The target is a DUF2695 domain-containing protein from Bacteria; the name marks a domain of unknown function, and the sequence here may be one domain of a larger protein. The binder is a nanobody, a single antibody domain that reaches its target mainly through three loops, CDR1, CDR2 and CDR3.

Target sequence: MDKARKKELLKDYKAKEKQNFQDSLPMDEELFWNLFDYVDEKLEANDGCDHSLTFTREFLETQKVDVESVLDWIINEGGGCDCEVLYNVEERFEEYR

Starting binder sequence: QVQLVESGGGSVQAGGSLRLSCVASGDTFSIFAMGWFRQAPGKEREGVAALNRNIGITYYADSVKGRFTVSLDNAKNTVYLQMNSLKPEDTALYYCAATTKPRRVRLRPEDYDYWGQGTQVTVSA

Predicted complex (target, then binder):
Amino acid sequence: MDKARKKELLKDYKAKEKQNFQDSLPMDEELFWNLFDYVDEKLEANDGCDHSLTFTREFLETQKVDVESVLDWIINEGGGCDCEVLYNVEERFEEYR
Amino acid sequence: QVQLVESGGGSVQAGGSLRLSCVASGDTFSIFAMGWFRQAPGKEREGVAALNRNIGITYYADSVKGRFTVSLDNAKNTVYLQMNSLKPEDTALYYCAATTKPRRVRLRPEDYDYWGQGTQVTVSA
């Protein structure tokens, strides 16, 4: 396999992985970016994390989403508290930017 | 796809106030975030204030916190910058900026895809 063909196959693979990730989301990707900004602001305003998903749940309850389904997905992705949402869950979205 | 037009610049004495407006047109439903940037002669463009359009959370440069307020009127597609207690070091060309890409909202110029022509703010000692 020559270098040009190998590079093209890698591009196709990455594009398919991005689409699969987006299709797997329990809510629109835009809402996740809004969530990350919301949680970051709330953590700063409240001087840190209480080791729960308090702010994450607060945000989701204002949206037209299945809150428990989204929370389950977040927990499975390593977001067991609001701090981990920013450090573990957001990392998944950075990979596909 | 998105056009931005600033207004409200002018000359004021130190301690005075100005209100900048920025009207967005075109594909405005795609706008994710909007912000204000400024550039003084001989300096790099720097972020002043920004907001997430959907959730209204705002970000400010440390140098303007407590003095400037960014706000949005979604019905008019207009972002405002209320500037109080102005100082000579606030003198700059002020730009409105927007992005249609979902991302963390920050004060980095490289995150913004659309820019206005700028409106001059001059603060005399």
């Amino acid at each position: 396999m020559d270098k040009a063909r190998k590079k093209e196959l890698l591009k196709d693979y990455k594009a398919k992985e991005k689409q699969n990730f987006q299709d797997s989301l329990p809510m629109d990707e835009e809402l996740f970016w809004n969530l990350f900004d919301y949680v970051d602001e709330k953590l700063e305003a409240n001087d840190g994390c209480d080791h729960s998903l308090t702010f994450t749940r607060e945000f989701l309850e204002t949206q037209k989403v299945d809150v428990e389904s989204v929370l389950d997905w977040i927990i499975n992705e390593g977001g067991g508290c609001d701090c981990e949402v920013l450090y573990n869950v957001e990392e998944r979205f950075e990979e596909y930017r | 796809q998105v056009q931005l037009v600033e207004s409200g610049g002018g000359s004021v004495q130190a301690g005075g106030s100005l209100r900048l407006s920025c009207v967005a047109s075109g594909d405005t439903f795609s706008i994710f975030a909007m912000g204000w940037f400024r550039q003084a002669p001989g300096k790099e463009r720097e972020g002043v204030a920004a907001l997430n359009r959907n959730i209204g959370i705002t970000y400010y440069a440390d140098s303007v916190k407590g003095r400037f307020t960014v706000s949005l009127d979604n019905a008019k597609n207009t972002v405002y910058l209320q500037m109080n207690s102005l100082k000579p070091e606030d003198t700059a060309l002020y730009y409105c900026a927007a992005t249609t890409k979902p991302r963390r909202v920050r004060l980095r110029p490289e995150d913004y895809d659309y820019w206005g022509q700028g409106t001059q703010v001059t603060v005399s000692a």

Residues are numbered sequentially along each chain, not by an antibody scheme. Every verdict on binding below comes from a computed prediction of the interface, and the structures are modelled too; nothing here is measured.

The site on the target is mostly helical. Trp33, Phe36, Tyr38, Phe59 and Leu86 offer hydrophobic surface, while Glu30, Asp37, Asp40, Glu41 and Glu90 make the area strongly acidic. Asn34 adds a polar group, and Arg97, in a loop, is the one positive charge.

In the starting model, binder Arg104 in CDR3 sits at the centre. It packs on target Trp33, Phe36, Asp40 and Glu90 and forms salt bridges with Asp37, Asp40 and Glu90. Around it, binder Phe32 (CDR1) packs on Glu30 and Asn34, Ile55 (CDR2) packs on Asn34 and Tyr38, and Asn52 and Asn54 (CDR2) hydrogen-bond to Asn34 and Glu30. Binder Arg103 and Arg108 lie near target Arg97, like charge facing like.

Each trial changes the reference, the best design so far. A variant that improves on the reference replaces it.

### Trial 1: M34L

Binder Met34 lies in CDR1 and has no steady contact with the target. The replacement, Leu, is another hydrophobic side chain of similar size.

The change is predicted to leave the stability of the complex about where it was, so the reference stays. Leu34 makes no steady target contact either. A like-for-like swap away from the interface plausibly has little to alter.

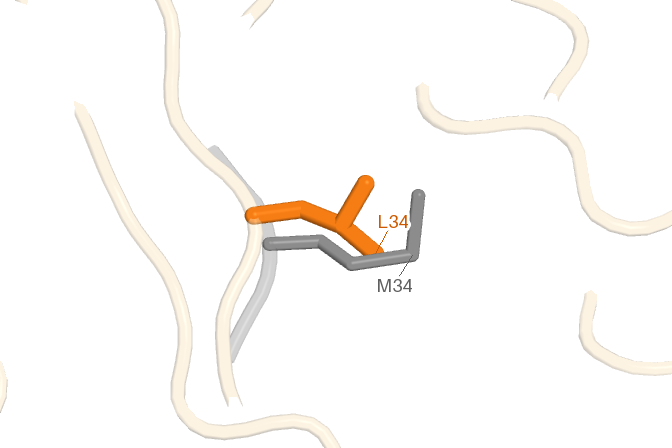
M34L in close-up, with the old side chain in gray and the new one in orange; target residues would be blue, but none is close enough to be drawn. Only one of the repeated predictions is pictured each time, with dashes for its possible hydrogen bonds; a bond that most other predictions lack is treated as absent in the text.

### Trial 2: P102L

Binder Pro102, in CDR3, packs on target Glu30 and Trp33. The replacement is Leu, which is larger and more flexible.

By the model, this variant is more likely to bind, and it becomes the reference. Leu102 keeps both contacts, adds packing on Glu29, and its backbone hydrogen-bonds to Arg97. Elsewhere, binder Asn54 gains a hydrogen bond to Asn34, while Phe32 gives up its packing there. The larger hydrophobic side chain probably helps by covering more of the target.

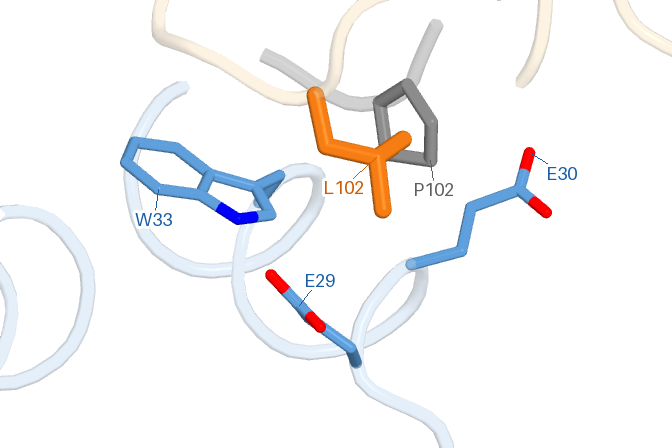
P102L in close-up, with target residues Glu29, Glu30 and Trp33.

### Trial 3: L102V

The same CDR3 position is changed again. Leu102 packs on target Glu29, Glu30 and Trp33, with its backbone bonded to Arg97. Val is also hydrophobic, but shorter.

The replacement is predicted to destabilize the complex severely, and the reference stays. The model no longer places the binder confidently, so there are no new contacts to read. Val's smaller size may leave part of Leu's surface unfilled, though that alone seems a thin explanation for so large a drop.

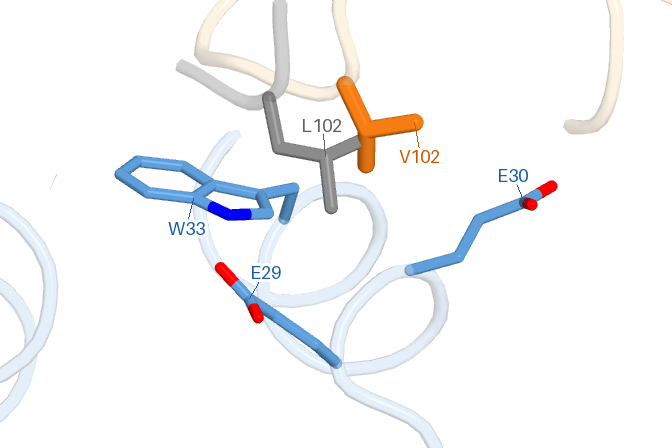
L102V in close-up, with target residues Glu29, Glu30 and Trp33.

### Trial 4: L102I

Ile has the same number of atoms as Leu and is just as hydrophobic, but it branches closer to the backbone. It replaces the Leu102 that touches target Glu29, Glu30 and Trp33.

Much less likely to bind, by the model, this variant is set aside. Again no reliable placement emerges. Since Ile matches Leu in size and greasiness, side-chain shape may be what matters; Val shares the same branching.

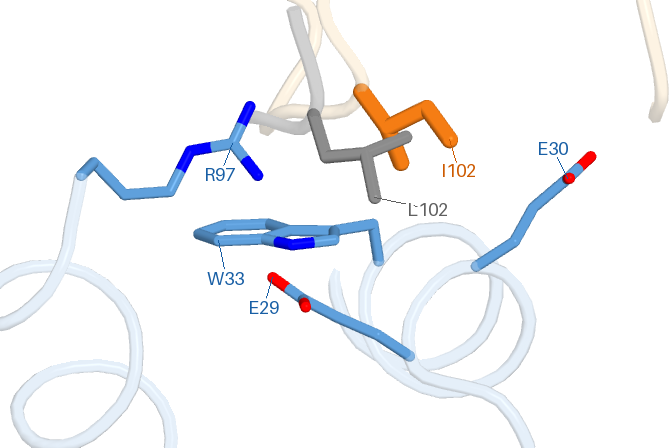
L102I in close-up, with target residues Glu29, Glu30, Trp33 and Arg97.

### Trial 5: L102D

Now Leu102 gives way to Asp, which is short and negatively charged. The neighbours it would meet are target Glu29, Glu30 and Trp33, with Arg97 close to the backbone.

The complex is predicted to be strongly destabilized, and the reference is unchanged. The binder's position cannot be modelled with confidence. A likely reason is charge: Asp would bring a negative group towards two glutamates and give up the hydrophobic packing on Trp33.

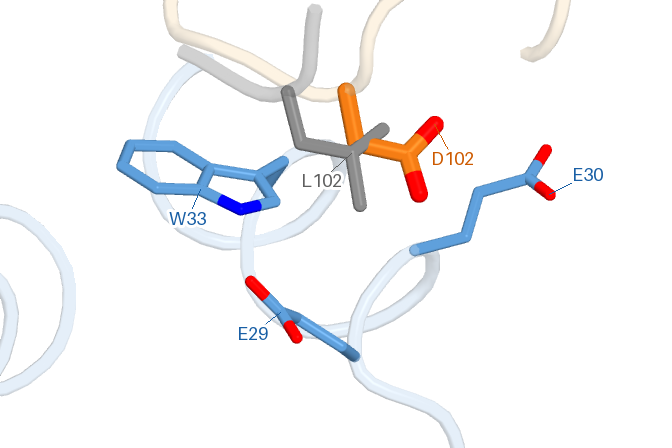
L102D in close-up, with target residues Glu29, Glu30 and Trp33.

### Trial 6: I57H

Binder Ile57, in CDR2, packs on target Glu41. The replacement is His, an aromatic ring that can also hydrogen-bond.

This variant is less likely to bind, by the model, and is not carried forward. Yet His57 packs on both Asp37 and Glu41 and hydrogen-bonds to Glu41, so the contact list grows while the prediction worsens. Perhaps the polar ring pays a cost for leaving water that its new contacts do not repay.

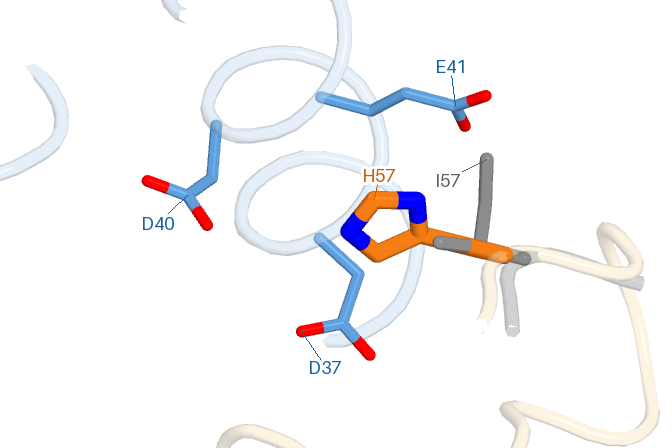
I57H in close-up, with target residues Asp37, Asp40 and Glu41.

### Trial 7: F32S, R104G, V105I

Three replacements arrive together. Binder Phe32 packs on target Glu30 and Trp33. Arg104 packs on Trp33, Phe36, Asp40 and Glu90, with salt bridges to Asp40 and Glu90. Val105 packs on Asp37 and hydrogen-bonds to it through its backbone.

The combination is predicted to destabilize the complex severely, so the reference holds. No dependable pose remains. Losing Arg104's positive charge amid acidic residues is a plausible contributor, but Phe32's aromatic ring goes too, and the trial cannot divide the blame.

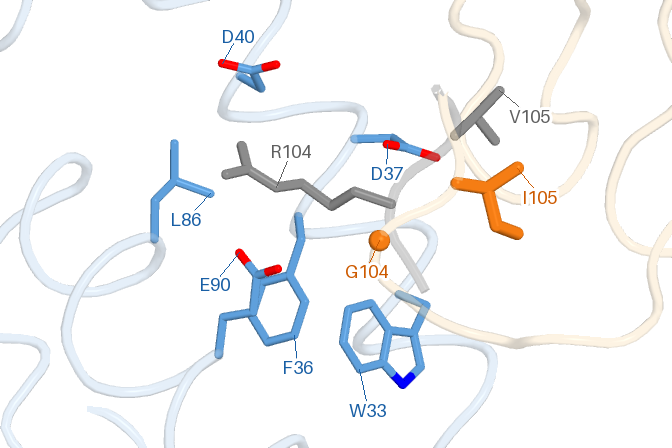
R104G and V105I, with the variant laid onto the earlier design's pose, beside target residues Trp33, Phe36, Asp37, Asp40, Leu86 and Glu90.

### Trial 8: R53K, T99M, L102P

Binder Arg53 (CDR2) and Thr99 (CDR3) have no steady target contact; they become Lys and Met. Leu102, which packs on target Glu29, Glu30 and Trp33, returns to the original Pro.

Taken together, the three replacements are predicted to stabilize the complex, and this variant is the new reference. Pro102 packs on Glu30 and Trp33, without Leu's contact to Glu29 or its backbone bond to Arg97. Binder Phe32 regains packing on Asn34, while Asn54 loses its hydrogen bond there. Lys53 and Met99 still have no steady contact, so the contacts do not explain the gain, and no single change can claim it.

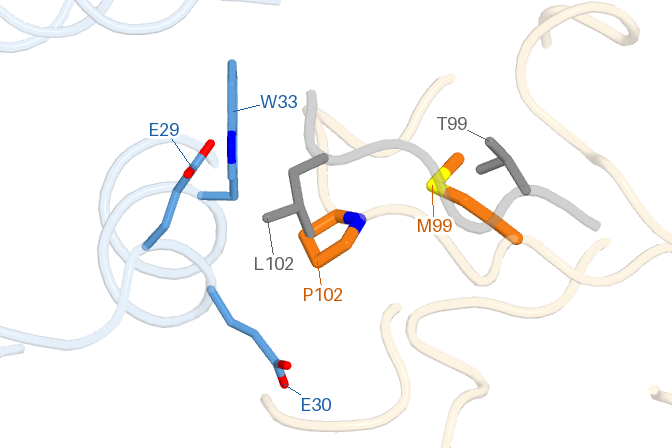
L102P and T99M in close-up, with target residues Glu29, Glu30 and Trp33.

### Trial 9: V105T

Binder Val105, in CDR3, hydrogen-bonds to target Asp37 through its backbone. Thr is close to Val in size but carries a hydroxyl group.

By the model, the variant is more likely to bind, and it takes over as the reference. Thr105 keeps the backbone bond and adds a side-chain hydrogen bond to Asp37, while binder Tyr59 loses its own bond to that residue. The likely benefit is polarity: a hydroxyl suits an acidic neighbour better than a purely hydrophobic group, at almost no change in size.

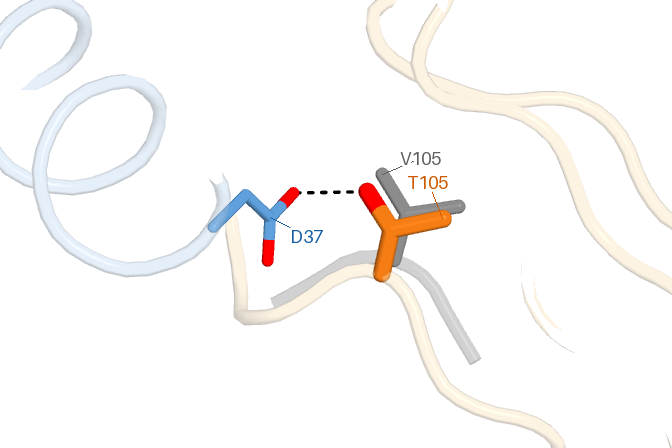
V105T in close-up, with target residue Asp37.

### Trial 10: F32L, I55V, R103K

All three loops change at once. Binder Phe32 packs on target Glu30, Trp33 and Asn34; Ile55 packs on Asn34, Asp37 and Tyr38; Arg103 packs on Trp33 and Arg97, despite the like charge of the latter.

The result is a complex predicted to be far less stable, and the reference stays. Leu32 reaches only Glu30, Val55 shifts to Phe59, and Lys103 makes only slight contact with Trp33. Asn54 trades its hydrogen bond to Glu30 for packing on Asn34, Ile57 now packs on Tyr38, and Pro102 loses Glu30. Smaller hydrophobic groups probably cover the site less well, but the three effects cannot be separated.

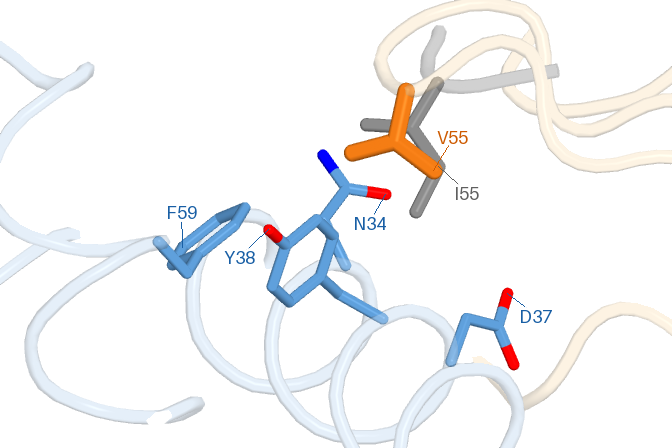
I55V in close-up, with target residues Asn34, Asp37, Tyr38 and Phe59.

### Trial 11: F32N, I57K, T105K

Binder Phe32 packs on target Glu30, Trp33 and Asn34, Ile57 packs on Glu41, and Thr105 hydrogen-bonds to Asp37 through both backbone and side chain. Asn replaces the first, Lys the other two.

This set is much less likely to bind, by the model, and is dropped. The binder has no trustworthy placement. Two added positive charges might be expected to suit an acidic site, so charge alone evidently does not secure the interface; the loss of Phe32's hydrophobic ring may weigh against it.

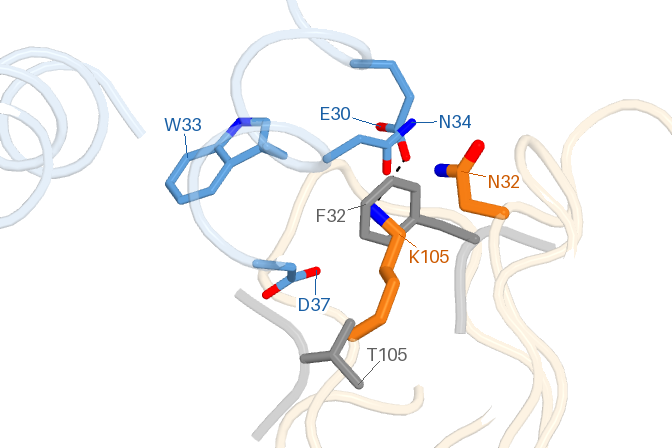
F32N and T105K in close-up, with target residues Glu30, Trp33, Asn34 and Asp37.

### Trial 12: F32Y

Here binder position 32 is tested alone. Phe32 packs on target Glu30, Trp33 and Asn34. Tyr keeps the aromatic ring and adds a hydroxyl group.

The replacement is predicted to destabilize the complex, though not drastically, and the reference stays. Tyr32 still packs on Glu30 and gains hydrogen bonds to both the side chain and the backbone of Asn34, but its packing on Trp33 is gone. Binder Ile55 also loses contact with Asp37. The added polarity seems not to make up for the lost hydrophobic contact.

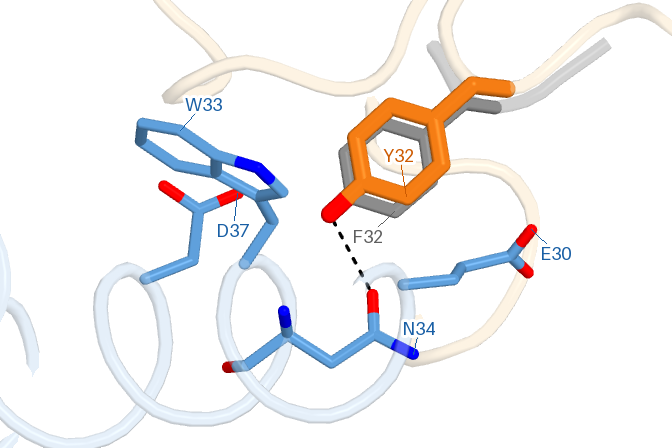
F32Y in close-up, with target residues Glu30, Trp33, Asn34 and Asp37.

### Trial 13: R103L, R108S, D111P

These replacements all fall in CDR3. Binder Arg103 packs on target Trp33 and Arg97, Arg108 sits near Arg97 with like charge, and Asp111 has no steady target contact.

Strong destabilization is predicted, and the reference is kept. Leu103 still packs on Trp33 but not Arg97, while Ser108 and Pro111 make no steady contact. Further off, Phe32 loses Trp33 and Asn34, and Asn54 loses its bond to Glu30. Removing two positive charges near Arg97 relieves repulsion, yet brings no net gain. The wider losses hint that the loop has shifted, perhaps helped by the rigid Pro, but no one change can be singled out.

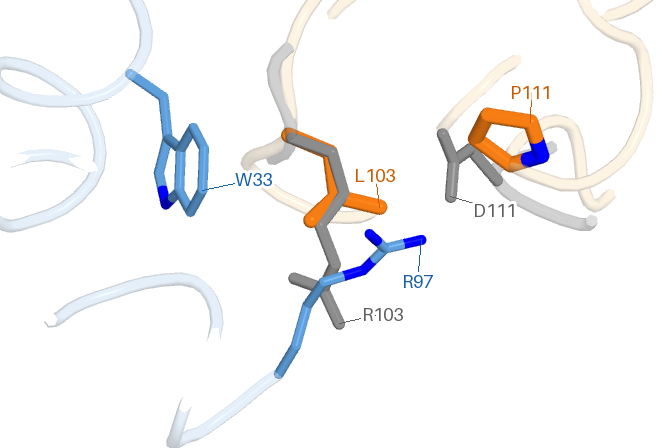
R103L and D111P in close-up, with target residues Trp33 and Arg97.

### Trial 14: R106Y

Binder Arg106, in CDR3, has no steady contact with the target. Tyr removes its positive charge and puts an aromatic ring in its place.

By the model, the variant is far less likely to bind, and the reference remains. Its pose is not reliable. The contacts do not explain this, since the old side chain had none to lose; its charge may help more broadly near an acidic surface, but that is only a possibility.

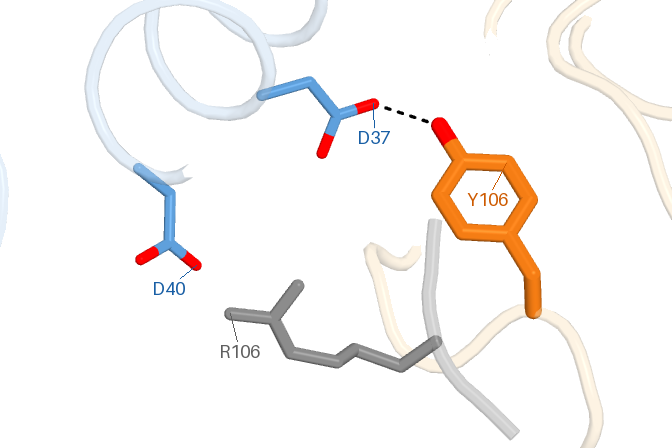
R106Y in close-up, with target residues Asp37 and Asp40.

### Trial 15: I57K, P102M, R104M

Binder Ile57 packs on target Glu41. Pro102 packs on Glu30 and Trp33, and its backbone hydrogen-bonds to Trp33. Arg104 packs on Trp33, Phe36, Asp40 and Glu90 and holds salt bridges with Asp37, Asp40 and Glu90. Lys, Met and Met replace them.

The complex is predicted to be severely destabilized, leaving the reference in place. No confident arrangement survives. Met is long enough to fill space but carries no charge, so it cannot replace Arg104's salt bridges; that probably matters, though the other two changes may share in the loss.

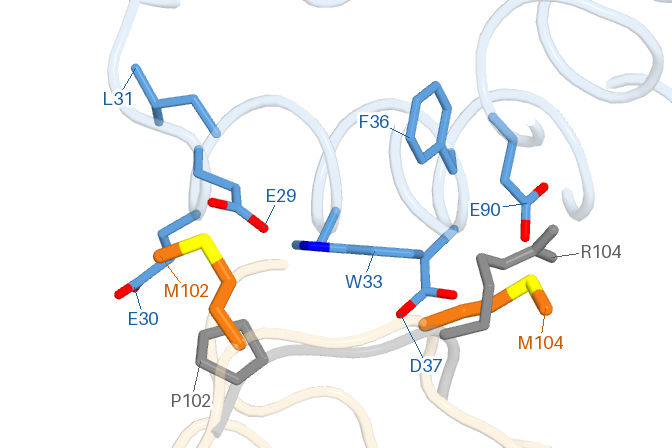
R104M and P102M, with the variant laid onto the earlier design's pose, beside target residues Glu29, Glu30, Leu31, Trp33, Phe36, Asp37 and Glu90.

### Trial 16: N52K

Binder Asn52, in CDR2, hydrogen-bonds to target Asn34 and Asp37. Lys is longer and positively charged.

This single replacement is predicted to destabilize the complex greatly, and it is not adopted. The model loses its confident pose. An acidic neighbour might seem to welcome Lys, so size is the likelier problem: a long side chain may not fit where a compact one did.

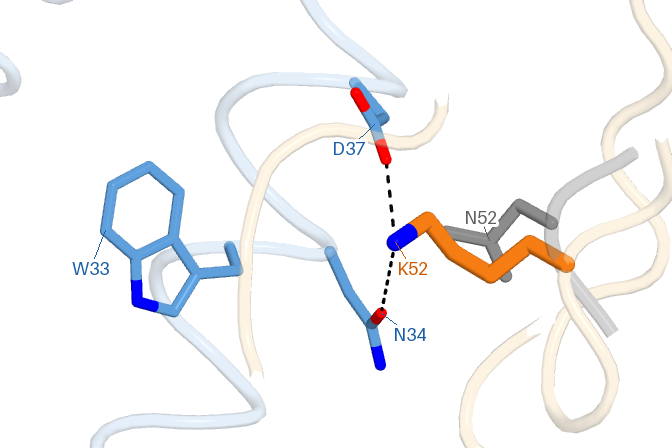
N52K in close-up, with target residues Trp33, Asn34 and Asp37.

### Trial 17: P102Q

Binder Pro102 packs on target Glu30 and Trp33, with a backbone hydrogen bond to Trp33. Gln is longer, flexible and polar.

The variant is less likely to bind, by the model, and the reference stays. Gln102 nevertheless keeps every one of those contacts. Binder Asn54 even gains packing and a hydrogen bond on Asn34, and Tyr59 regains its bond to Asp37. The contacts therefore do not explain the decline; holding a flexible side chain in place may carry a cost.

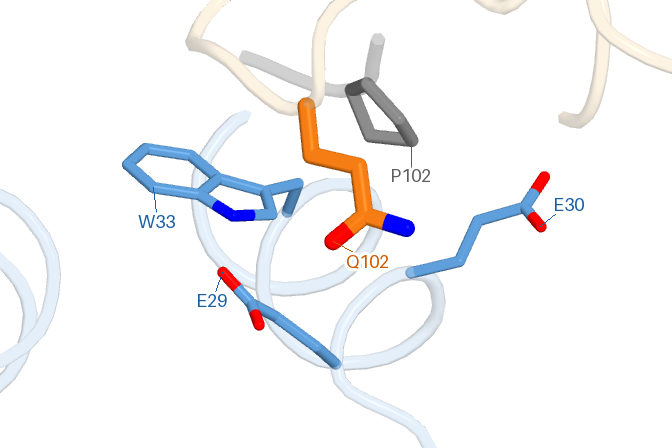
P102Q in close-up, with target residues Glu29, Glu30 and Trp33.

### Trial 18: F32N, N52S, I55V

Binder Phe32 packs on target Glu30, Trp33 and Asn34; Asn52 hydrogen-bonds to Asn34 and Asp37; Ile55 packs on Asn34, Asp37 and Tyr38. Each receives a smaller side chain.

Together they are predicted to destabilize the complex severely, and the reference is retained. The binder is no longer confidently placed. Less hydrophobic surface and a shorter polar group probably weaken this side of the interface, in shares that cannot be assigned.

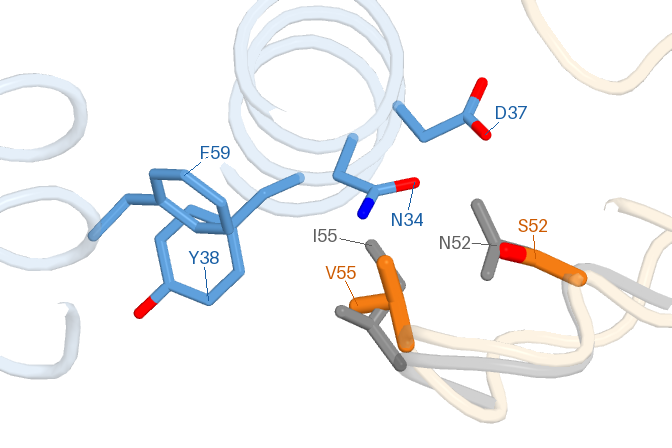
I55V and N52S in close-up, with target residues Asn34, Asp37, Tyr38 and Phe59.

### What this target wants from a binder

The best design overall is the reference set in trial 9. It differs from the start by R53K, T99M and V105T, with Pro102 back in its original place. It is predicted to bind far better than the start, with moderate confidence in its modelled interface.

Final binder sequence: QVQLVESGGGSVQAGGSLRLSCVASGDTFSIFAMGWFRQAPGKEREGVAALNKNIGITYYADSVKGRFTVSLDNAKNTVYLQMNSLKPEDTALYYCAAMTKPRRTRLRPEDYDYWGQGTQVTVSA

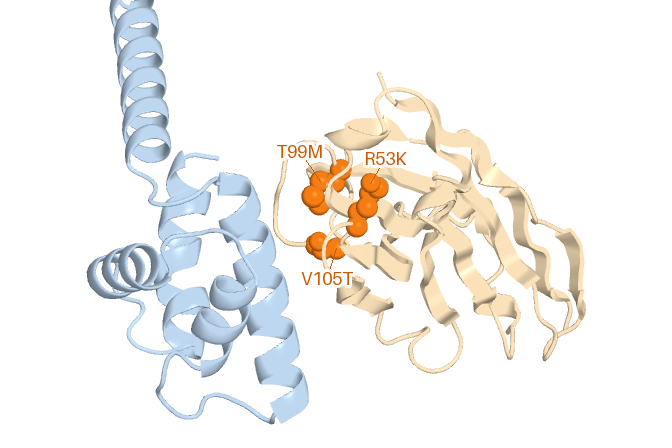
The whole final complex, with the target in pale blue, the binder in pale orange, and the side chains that differ from the start as orange spheres.

The predictions favor a positive, hydrogen-bonding centre framed by hydrophobic groups. Arg104 fills that central role among target Asp37, Asp40 and Glu90; both sets that remove it fare far worse, though always alongside other changes. At position 105, a small side chain with a hydroxyl is favored: Thr beats Val in a direct test, while Ile and Lys appear only in failing combinations.

Position 32 favors Phe, whose plain aromatic ring meets Glu30, Trp33 and Asn34. Tyr alone is worse, and Ser, Leu and Asn occur only in groups that do much worse. In CDR2, Asn52 is best left as a compact polar residue, since Lys alone is very damaging. Ile suits position 57 better than His, and probably position 55 better than Val, which was tried only in company.

Position 102 is particular. Pro and Leu each feature in an improved design, but Val, Ile and Asp fail badly when they replace Leu, and Gln is worse than Pro. Arg106 also merits keeping, even though its contacts do not show why. Arg103 is less certain, because its changes were never isolated. Position 34, away from the interface, tolerates Leu in place of Met.

The broader lesson is to treat contact counts with caution. His57, Tyr32 and Gln102 all gain hydrogen bonds, at their own position or nearby, and are still predicted to be worse. For this target, the predictions favor keeping the hydrophobic frame and the central Arg, and adding polarity only where, as with Thr105, it costs almost no change in size.